A tryptophan on a loop stands out in the otherwise helical binding site on CRISPR type III-B/RAMP module-associated protein Cmr5, the target here for a 90-residue minibinder. Every structure and binding outcome below comes from computation, and nothing has been measured.

Target: MPARYRSIKIREDIYNLIKDYKQKHKVPISTAVAHAVSFLQQAERKPKVKENLPLADKVSWYITKTVMSAGAFKENPNEQNFNYLMQNLSDMKKRLGAEISFAQEAAQKMMAKKKENWTVEEKIEYNTAVKSLVLQLLWLLENTIEHSQEQQK

Starting binder: DDDDEDELLDLFEKNNSKDSYLYRFFRKMKRLIEFAKKSDGNLRKFIKKGIEAILMLLEFFLDFMDDKEKEEVKAVIKVKKKYLKELDKD

Modelled complex:
Amino acid sequence: MPARYRSIKIREDIYNLIKDYKQKHKVPISTAVAHAVSFLQQAERKPKVKENLPLADKVSWYITKTVMSAGAFKENPNEQNFNYLMQNLSDMKKRLGAEISFAQEAAQKMMAKKKENWTVEEKIEYNTAVKSLVLQLLWLLENTIEHSQEQQK
Amino acid sequence: DDDDEDELLDLFEKNNSKDSYLYRFFRKMKRLIEFAKKSDGNLRKFIKKGIEAILMLLEFFLDFMDDKEKEEVKAVIKVKKKYLKELDKD
């Protein structure tokens, strides 16, 4: 089916920011807006957490594992390091009940070519996924603290 | 110190909207550090370790940021690391 369009009015200063983004990154305006909306939706995402979340030490340990494996993948974006990052996210779900989402498609695009050949769009997509991961880990940390305080009642 | 944090937030507001990802992220970190200051030693240590790991993730990805964002994020990391050191004064 062909795409359906609707019109919106926006302030000129906001439009100019979208235009600058589009020109800098060589994407259509609709893509620039989609990137901004996707970023906001990912930033607002809260992780799903099982009842009876394990002790804070386990949460800190799995946050550290996830951070280190994300760094390893960034340094060497190969399938082995990608699978290791995905395994750590799966372990968070299994061991903590914490569903942390990550944009796997962005990571897969980075594996498809050498670092010097990555486009600006590919770097932005991956950077957005990392920022979303950062916020989700902060939400997990905050939620663990709240759960710990409730149990001290 | 609180003045350094306010100055940094003012810079982000001037250069970014209050709805920006970076502003919301750094506000949440500020709240967590303030809570850690009032927490017992075990909970304080947990919060400190968690924030340190998350700051390390940001450091890993600095070279994916444009020059403006990179300098803003580097400045915040420096301030947050200073506050985390002060949590060790127990």

The binder meets the target mainly through its second and third helices. Each trial changes binder residues in the reference, meaning the best design so far.

What follows from methionine in place of Leu43 and tyrosine in place of Phe46, both in the third helix? Predicted affinity stays about level, and the start remains the reference. Met43 settles against the target's Ala56. Tyr46 gives up the phenylalanine's contacts with the target's Val59, Leu141 and Thr144, but touches its Asp57 and makes a backbone hydrogen bond with its Ser60. The gains and losses may cancel.

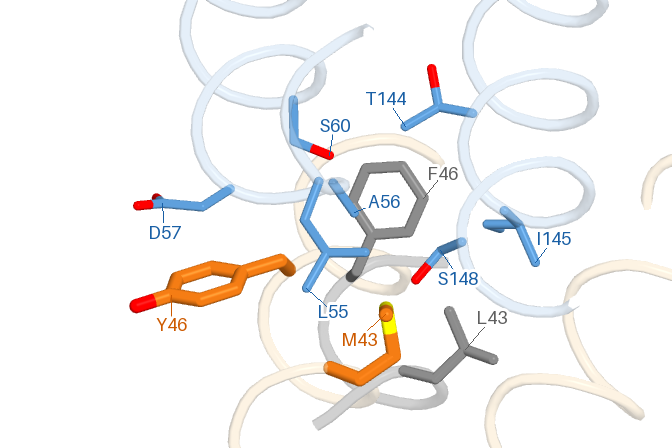
Tyrosine in place of Phe46 and methionine in place of Leu43 near target Ala56, Asp57 and Ser60, with old side chains gray, new ones orange and target residues blue. Each close-up shows one of several predicted models, with close polar atoms joined by dashes; the discussion ignores those that don't recur across predictions.

How does the binder fare with tyrosine in place of Phe60, in the third helix, and proline in place of Glu69, in the fourth? The modelled interaction gets weaker. Tyr60 keeps the target's Val67 and Gly71 but loses its Met68, while Pro69 cannot form the glutamate's salt bridge to target Lys131. Proline also tends to disturb helices, though either change could be responsible.

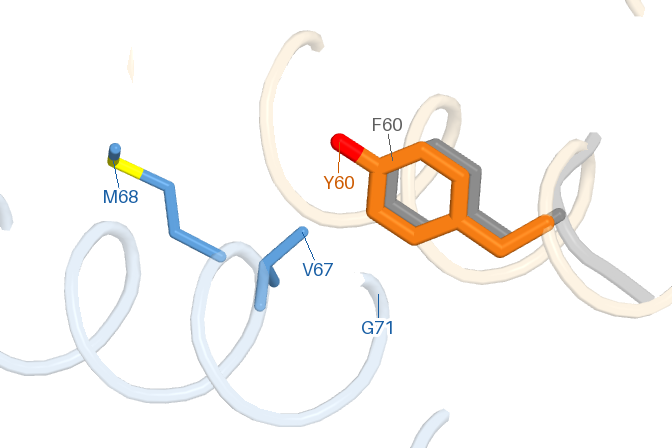
Tyrosine in place of Phe60, beside target Val67, Met68 and Gly71.

What about serine in place of Tyr21 and tyrosine in place of Leu32, both in the second helix? Predicted affinity decreases sharply, and no reliable bound arrangement emerges. In the reference, Tyr21 lies against the target's Phe39, Lys131 and Leu135, and Leu32 against its Glu142. A ring at 32 may crowd the interface, but this trial cannot separate the two changes.

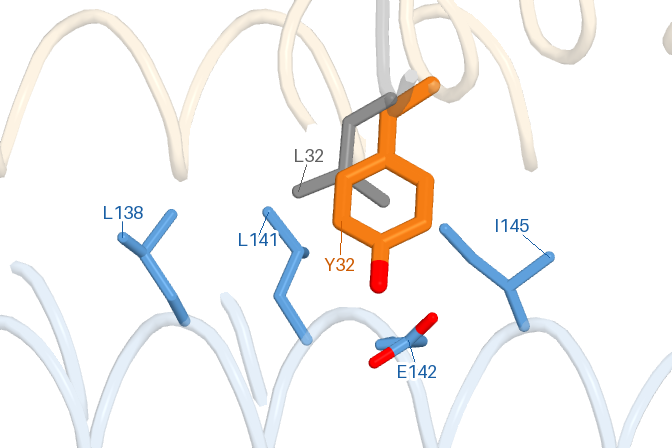
Tyrosine in place of Leu32, laid onto the reference's pose near target Leu138, Leu141 and Glu142.

Suppose the third helix takes phenylalanine in place of Ala53 and methionine in place of Phe61: what then? The pair is predicted to weaken binding greatly, leaving the binder's placement uncertain. Ala53 only grazes the target's Ile63, Thr64 and Val67, where a large ring might not fit. Phe61 rests on target Lys74, Tyr126 and Val130, which a flexible methionine might cover less well.

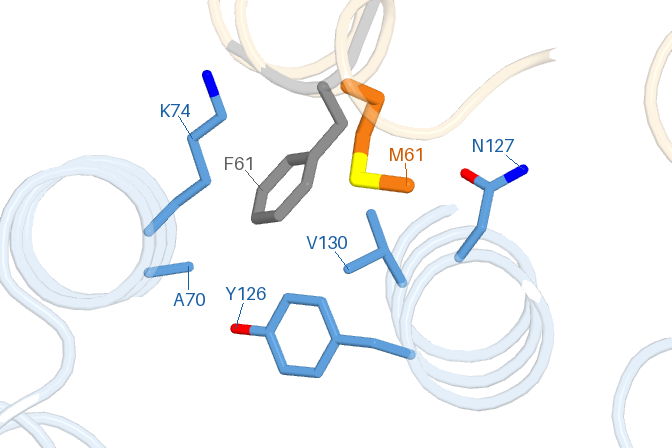
Methionine in place of Phe61, laid onto the reference's pose near target Lys74, Tyr126 and Val130.

What does valine in place of Phe60 do on its own? It is expected to reduce affinity. The backbone hydrogen bond with target Lys74 survives, but the packing against the target's Val67, Met68 and Gly71 disappears, and the binder's Met56 and Leu57 also lose contact with target Val67 and Leu133, respectively. Valine is nonpolar too, so reach and shape probably matter here.

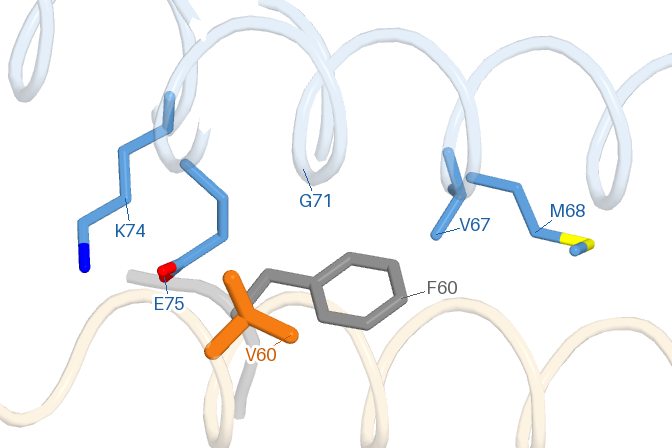
Valine in place of Phe60, near target Val67, Met68, Gly71 and Lys74.

What is the effect of lysine in place of both Phe35, in the second helix, and Ile54, in the third? The modelled interaction gets much weaker, with no dependable pose. Phe35 normally touches the target's Ile145 and Gln149, and Ile54 sits among its Val134, Leu137 and Leu138. Burying a charge among those nonpolar side chains is a plausible cause, although lysine at 54 is not tested alone.

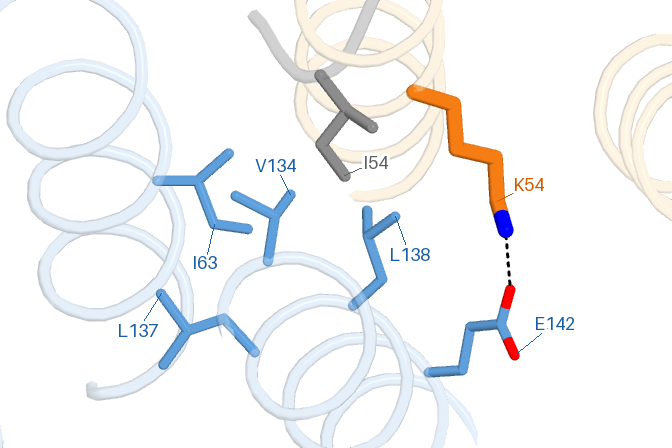
Lysine in place of Ile54, near target Val134, Leu137 and Leu138.

How do alanine in place of Leu32 and glutamate in place of Leu57 compare? This variant scores far below the reference and cannot be positioned with confidence. Alanine shortens the side chain that meets target Glu142. Glutamate brings a charge to where Leu57 nestles among the target's Val67, Val130, Leu133 and Val134, which offer nothing to replace its surrounding water. That seems the likelier cost, though both may contribute.

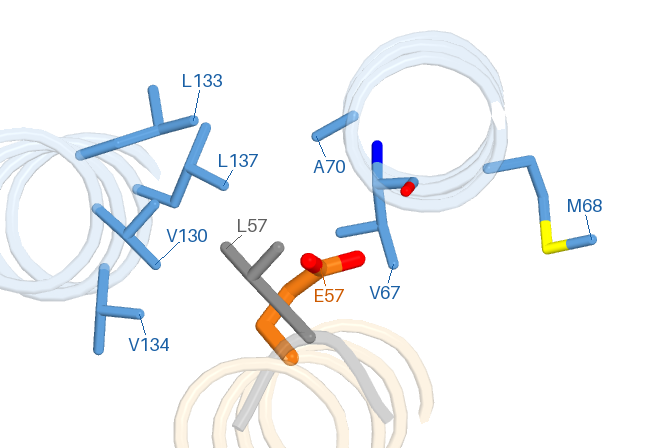
Glutamate in place of Leu57, laid onto the reference's pose among target Val67, Val130, Leu133 and Val134.

What happens with alanine in place of Phe46? Predicted affinity increases, and this design becomes the reference. The ring's contacts with the target's Val59, Leu141 and Thr144 go. Ala46 touches the target's Ala56 and Asp57 and forms a backbone hydrogen bond with its Ser60. Tyrosine made the same contacts without a gain, so the contacts alone do not explain this. Perhaps less bulk lets the helix seat more comfortably.

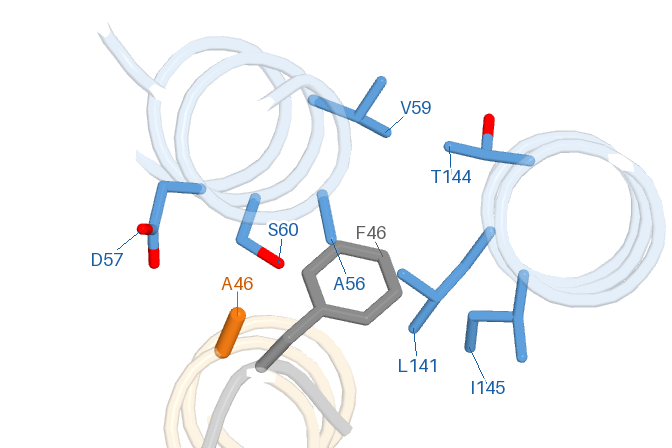
Alanine in place of Phe46, near target Ala56, Asp57 and Ser60.

Where do serine in place of Lys49 and leucine in place of Ile54 leave the design? It scores about even with the reference, which stands. Either residue at 49 merely brushes the target's Ser60 and Thr64. Leu54 loses target Val134 but holds Ile63, Leu137 and Leu138, suggesting that this patch accepts another nonpolar side chain of the same size.

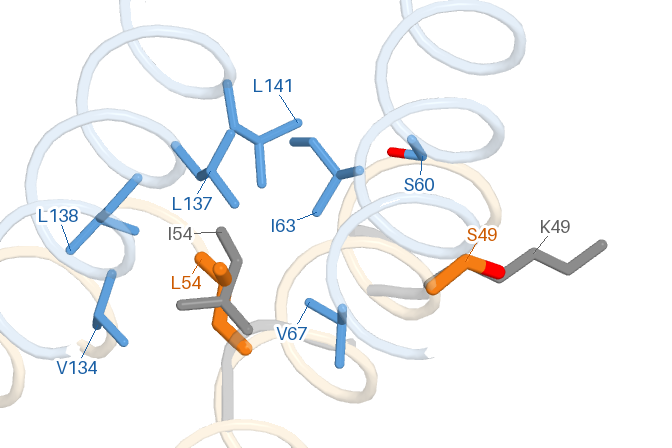
Leucine in place of Ile54 and serine in place of Lys49, near target Ser60, Ile63, Leu137 and Leu138.

What comes of leucine in place of Arg31, in the second helix? Predicted binding hardly moves, and the arginine stays. Its salt bridges to the target's Glu142 and Glu146 vanish, and leucine finds no lasting partner. Those charge pairs apparently add little, as is common where water competes for them.

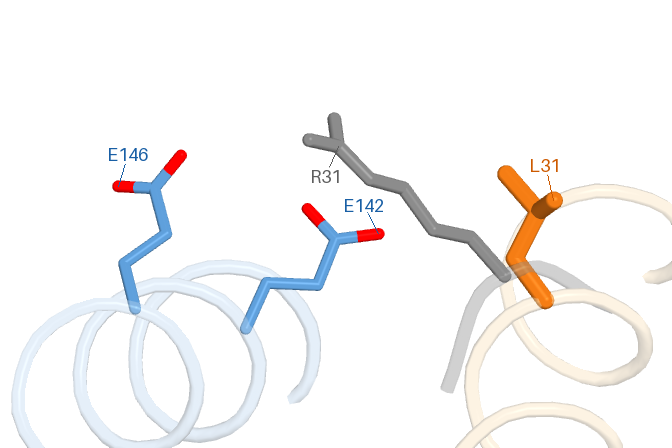
Leucine in place of Arg31, beside target Glu142 and Glu146.

How does the model respond to valine in place of Lys28, in the second helix, with lysine in place of Phe61? Predicted affinity decreases. Val28 still touches the target's Leu138 and Glu142, but without the salt bridge. Lys61 keeps target Val130 and hydrogen-bonds to Asn127, while losing Lys74 and Tyr126. The new bond may be poor compensation for the ring's packing, though the valine could share the blame.

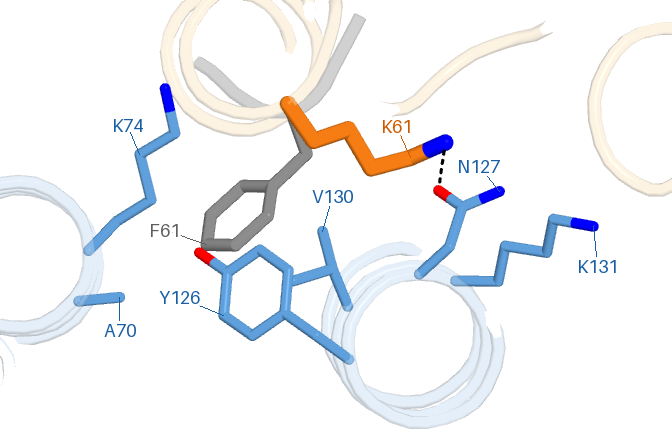
Lysine in place of Phe61, near target Lys74, Tyr126, Asn127 and Val130.

And with arginine in place of Ile47 and tyrosine in place of Phe61, both in the third helix? These changes are expected to reduce affinity severely, and the predicted pose is unreliable. Arginine puts a long, charged group where Ile47 meets target Ile145. Tyrosine adds a hydroxyl that may lack room near target Tyr126 and Val130. Neither effect is isolated.

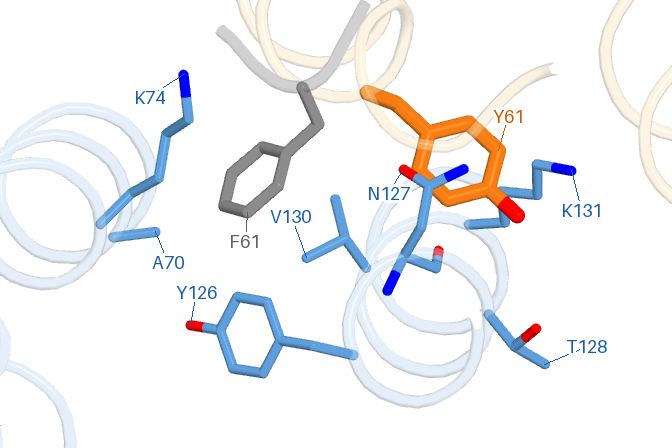
Tyrosine in place of Phe61, laid onto the reference's pose near target Lys74, Tyr126 and Val130.

What results from methionine in place of Lys28 and alanine in place of Phe35? The modelled interaction gets stronger, and both changes enter the reference. Met28 trades the salt bridge with target Glu142 for contact with Trp139 while keeping Leu138, neighbors that suit a long nonpolar chain. Ala35 still reaches target Ile145. Elsewhere, the binder's Asp40 gains a hydrogen bond to target Gln152, and its Ile54 meets target Leu141. The credit belongs to the pair.

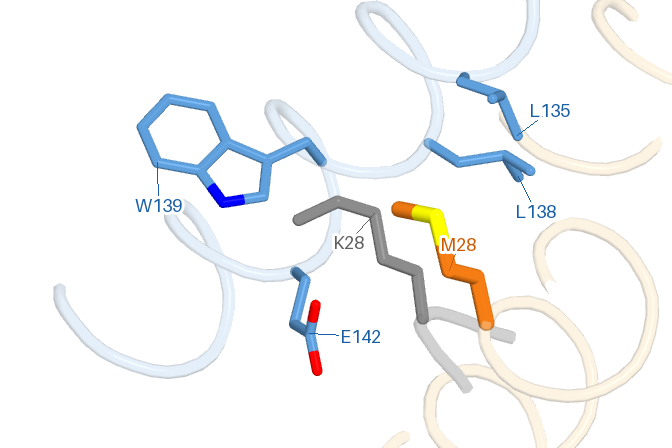
Methionine in place of Lys28, near target Leu138, Trp139 and Glu142.

What about tryptophan in place of Tyr21, with methionine in place of Ser39 in the loop after the second helix? Together they are predicted to strengthen binding, and both are carried forward. Trp21 keeps the target's Lys131 and Leu135, adds Val134 and hydrogen-bonds to the Lys131 backbone. Met39 lies against target Gln149, which serine hardly reached. The added coverage seems to outweigh losing the binder's Asp40 hydrogen bond and its Leu58 contact with target Val134.

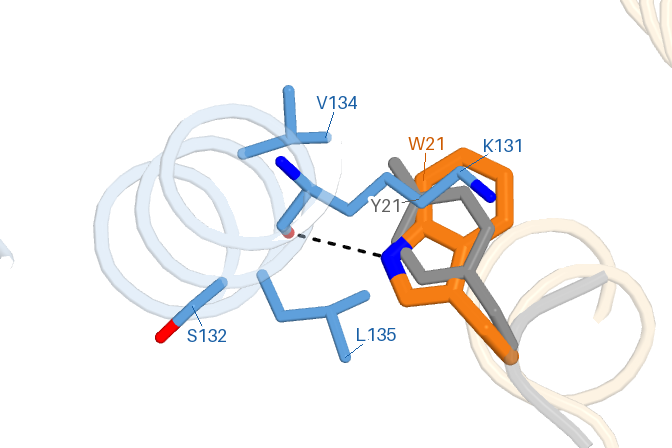
Tryptophan in place of Tyr21, beside target Lys131, Val134 and Leu135.

What does serine in place of Trp21 do alone? Predicted affinity is essentially unchanged, and tryptophan is retained. Serine scarcely touches target Lys131, but the binder's Phe25 picks up both Lys131 and Leu135, perhaps filling in. A ring at 21 thus looks dispensable, which hints that Met39 mattered in the previous gain and Tyr32 in the earlier steep loss.

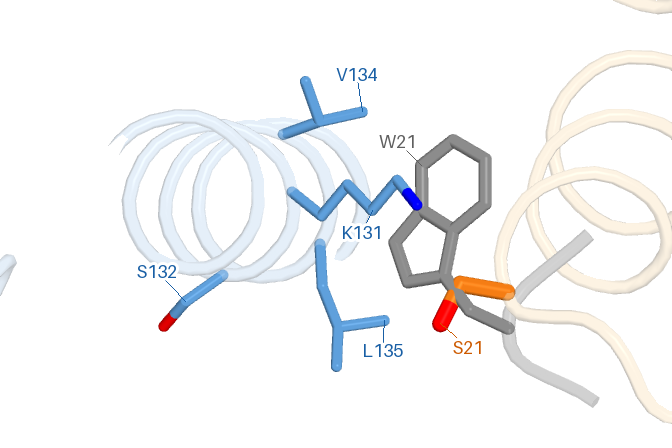
Serine in place of Trp21, near target Lys131, Val134 and Leu135.

How about lysine in place of Asn42, in the third helix, and serine in place of Asp66, in the loop beyond it? The variant scores level with the reference and is set aside. Neither position holds a steady contact with the target before or after, which probably explains the indifference.

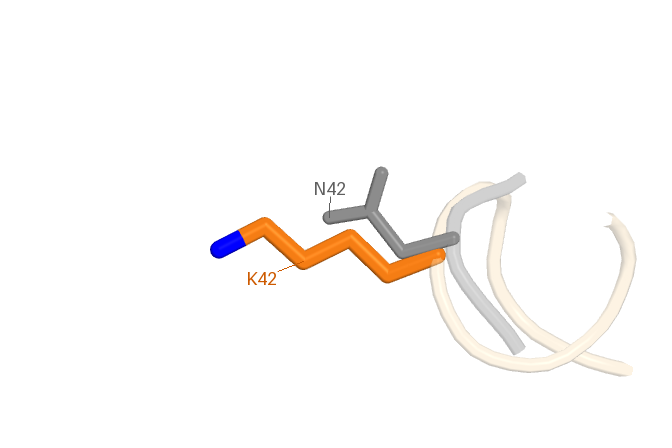
Lysine in place of Asn42, with no target residue close enough to be drawn.

What if serine in place of Trp21 is combined with lysine in place of Asn42? The modelled interaction stays about as strong, and the reference holds. Lys42 remains clear of the target, and the binder's Phe25 again takes over target Lys131 and Leu135. The binder's Leu32 gains target Ile145, while its Met28, Met29 and Ile54 lose target Trp139, Leu138 and Val134, respectively, with little apparent net effect.

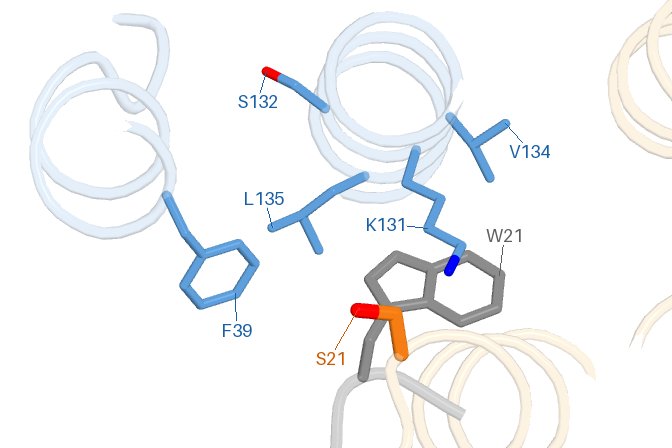
Serine in place of Trp21, near target Phe39, Lys131 and Leu135.

The best design overall carries Trp21, Met28, Ala35, Met39 and Ala46. It scores far above the start, with a confidently predicted interface.

Final binder: DDDDEDELLDLFEKNNSKDSWLYRFFRMMKRLIEAAKKMDGNLRKAIKKGIEAILMLLEFFLDFMDDKEKEEVKAVIKVKKKYLKELDKD

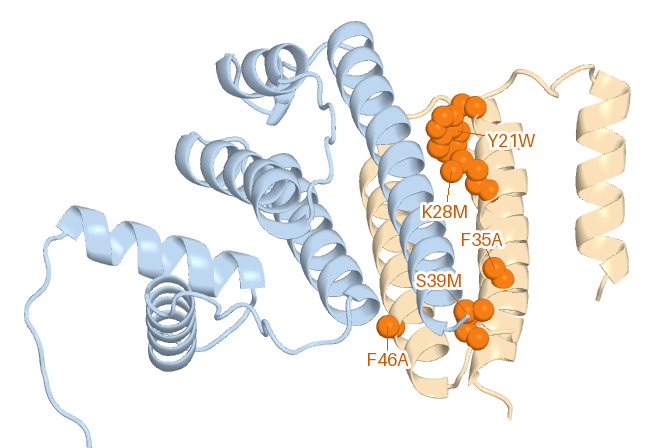
The whole final complex, with the target pale blue, the binder pale orange and the side chains that differ from the start as orange spheres.

For this target, the predictions favor a nonpolar helical face. Binder positions 54 and 57 suit isoleucine or leucine against the target's Val67, Val130, Val134, Leu137 and Leu138, supported by Phe25, Leu32 and Ile47 on the binder. Phenylalanine is favored at 60, over target Val67 and Gly71, and at 61, beside target Tyr126, though 61 is only ever changed alongside another position. The binder's Phe64, never varied, reaches the target's loop tryptophan, Trp118.

The predictions also favor alanine at binder position 46 and, on paired evidence, methionine at 28 and 39 with alanine at 35. Positions 21, 31, 42, 49 and 66 appear tolerant. They argue against valine at 60 and, less certainly because the changes come in pairs, against charges at 47, 54, 57 or 61, large rings at 32 or 53, and proline at 69.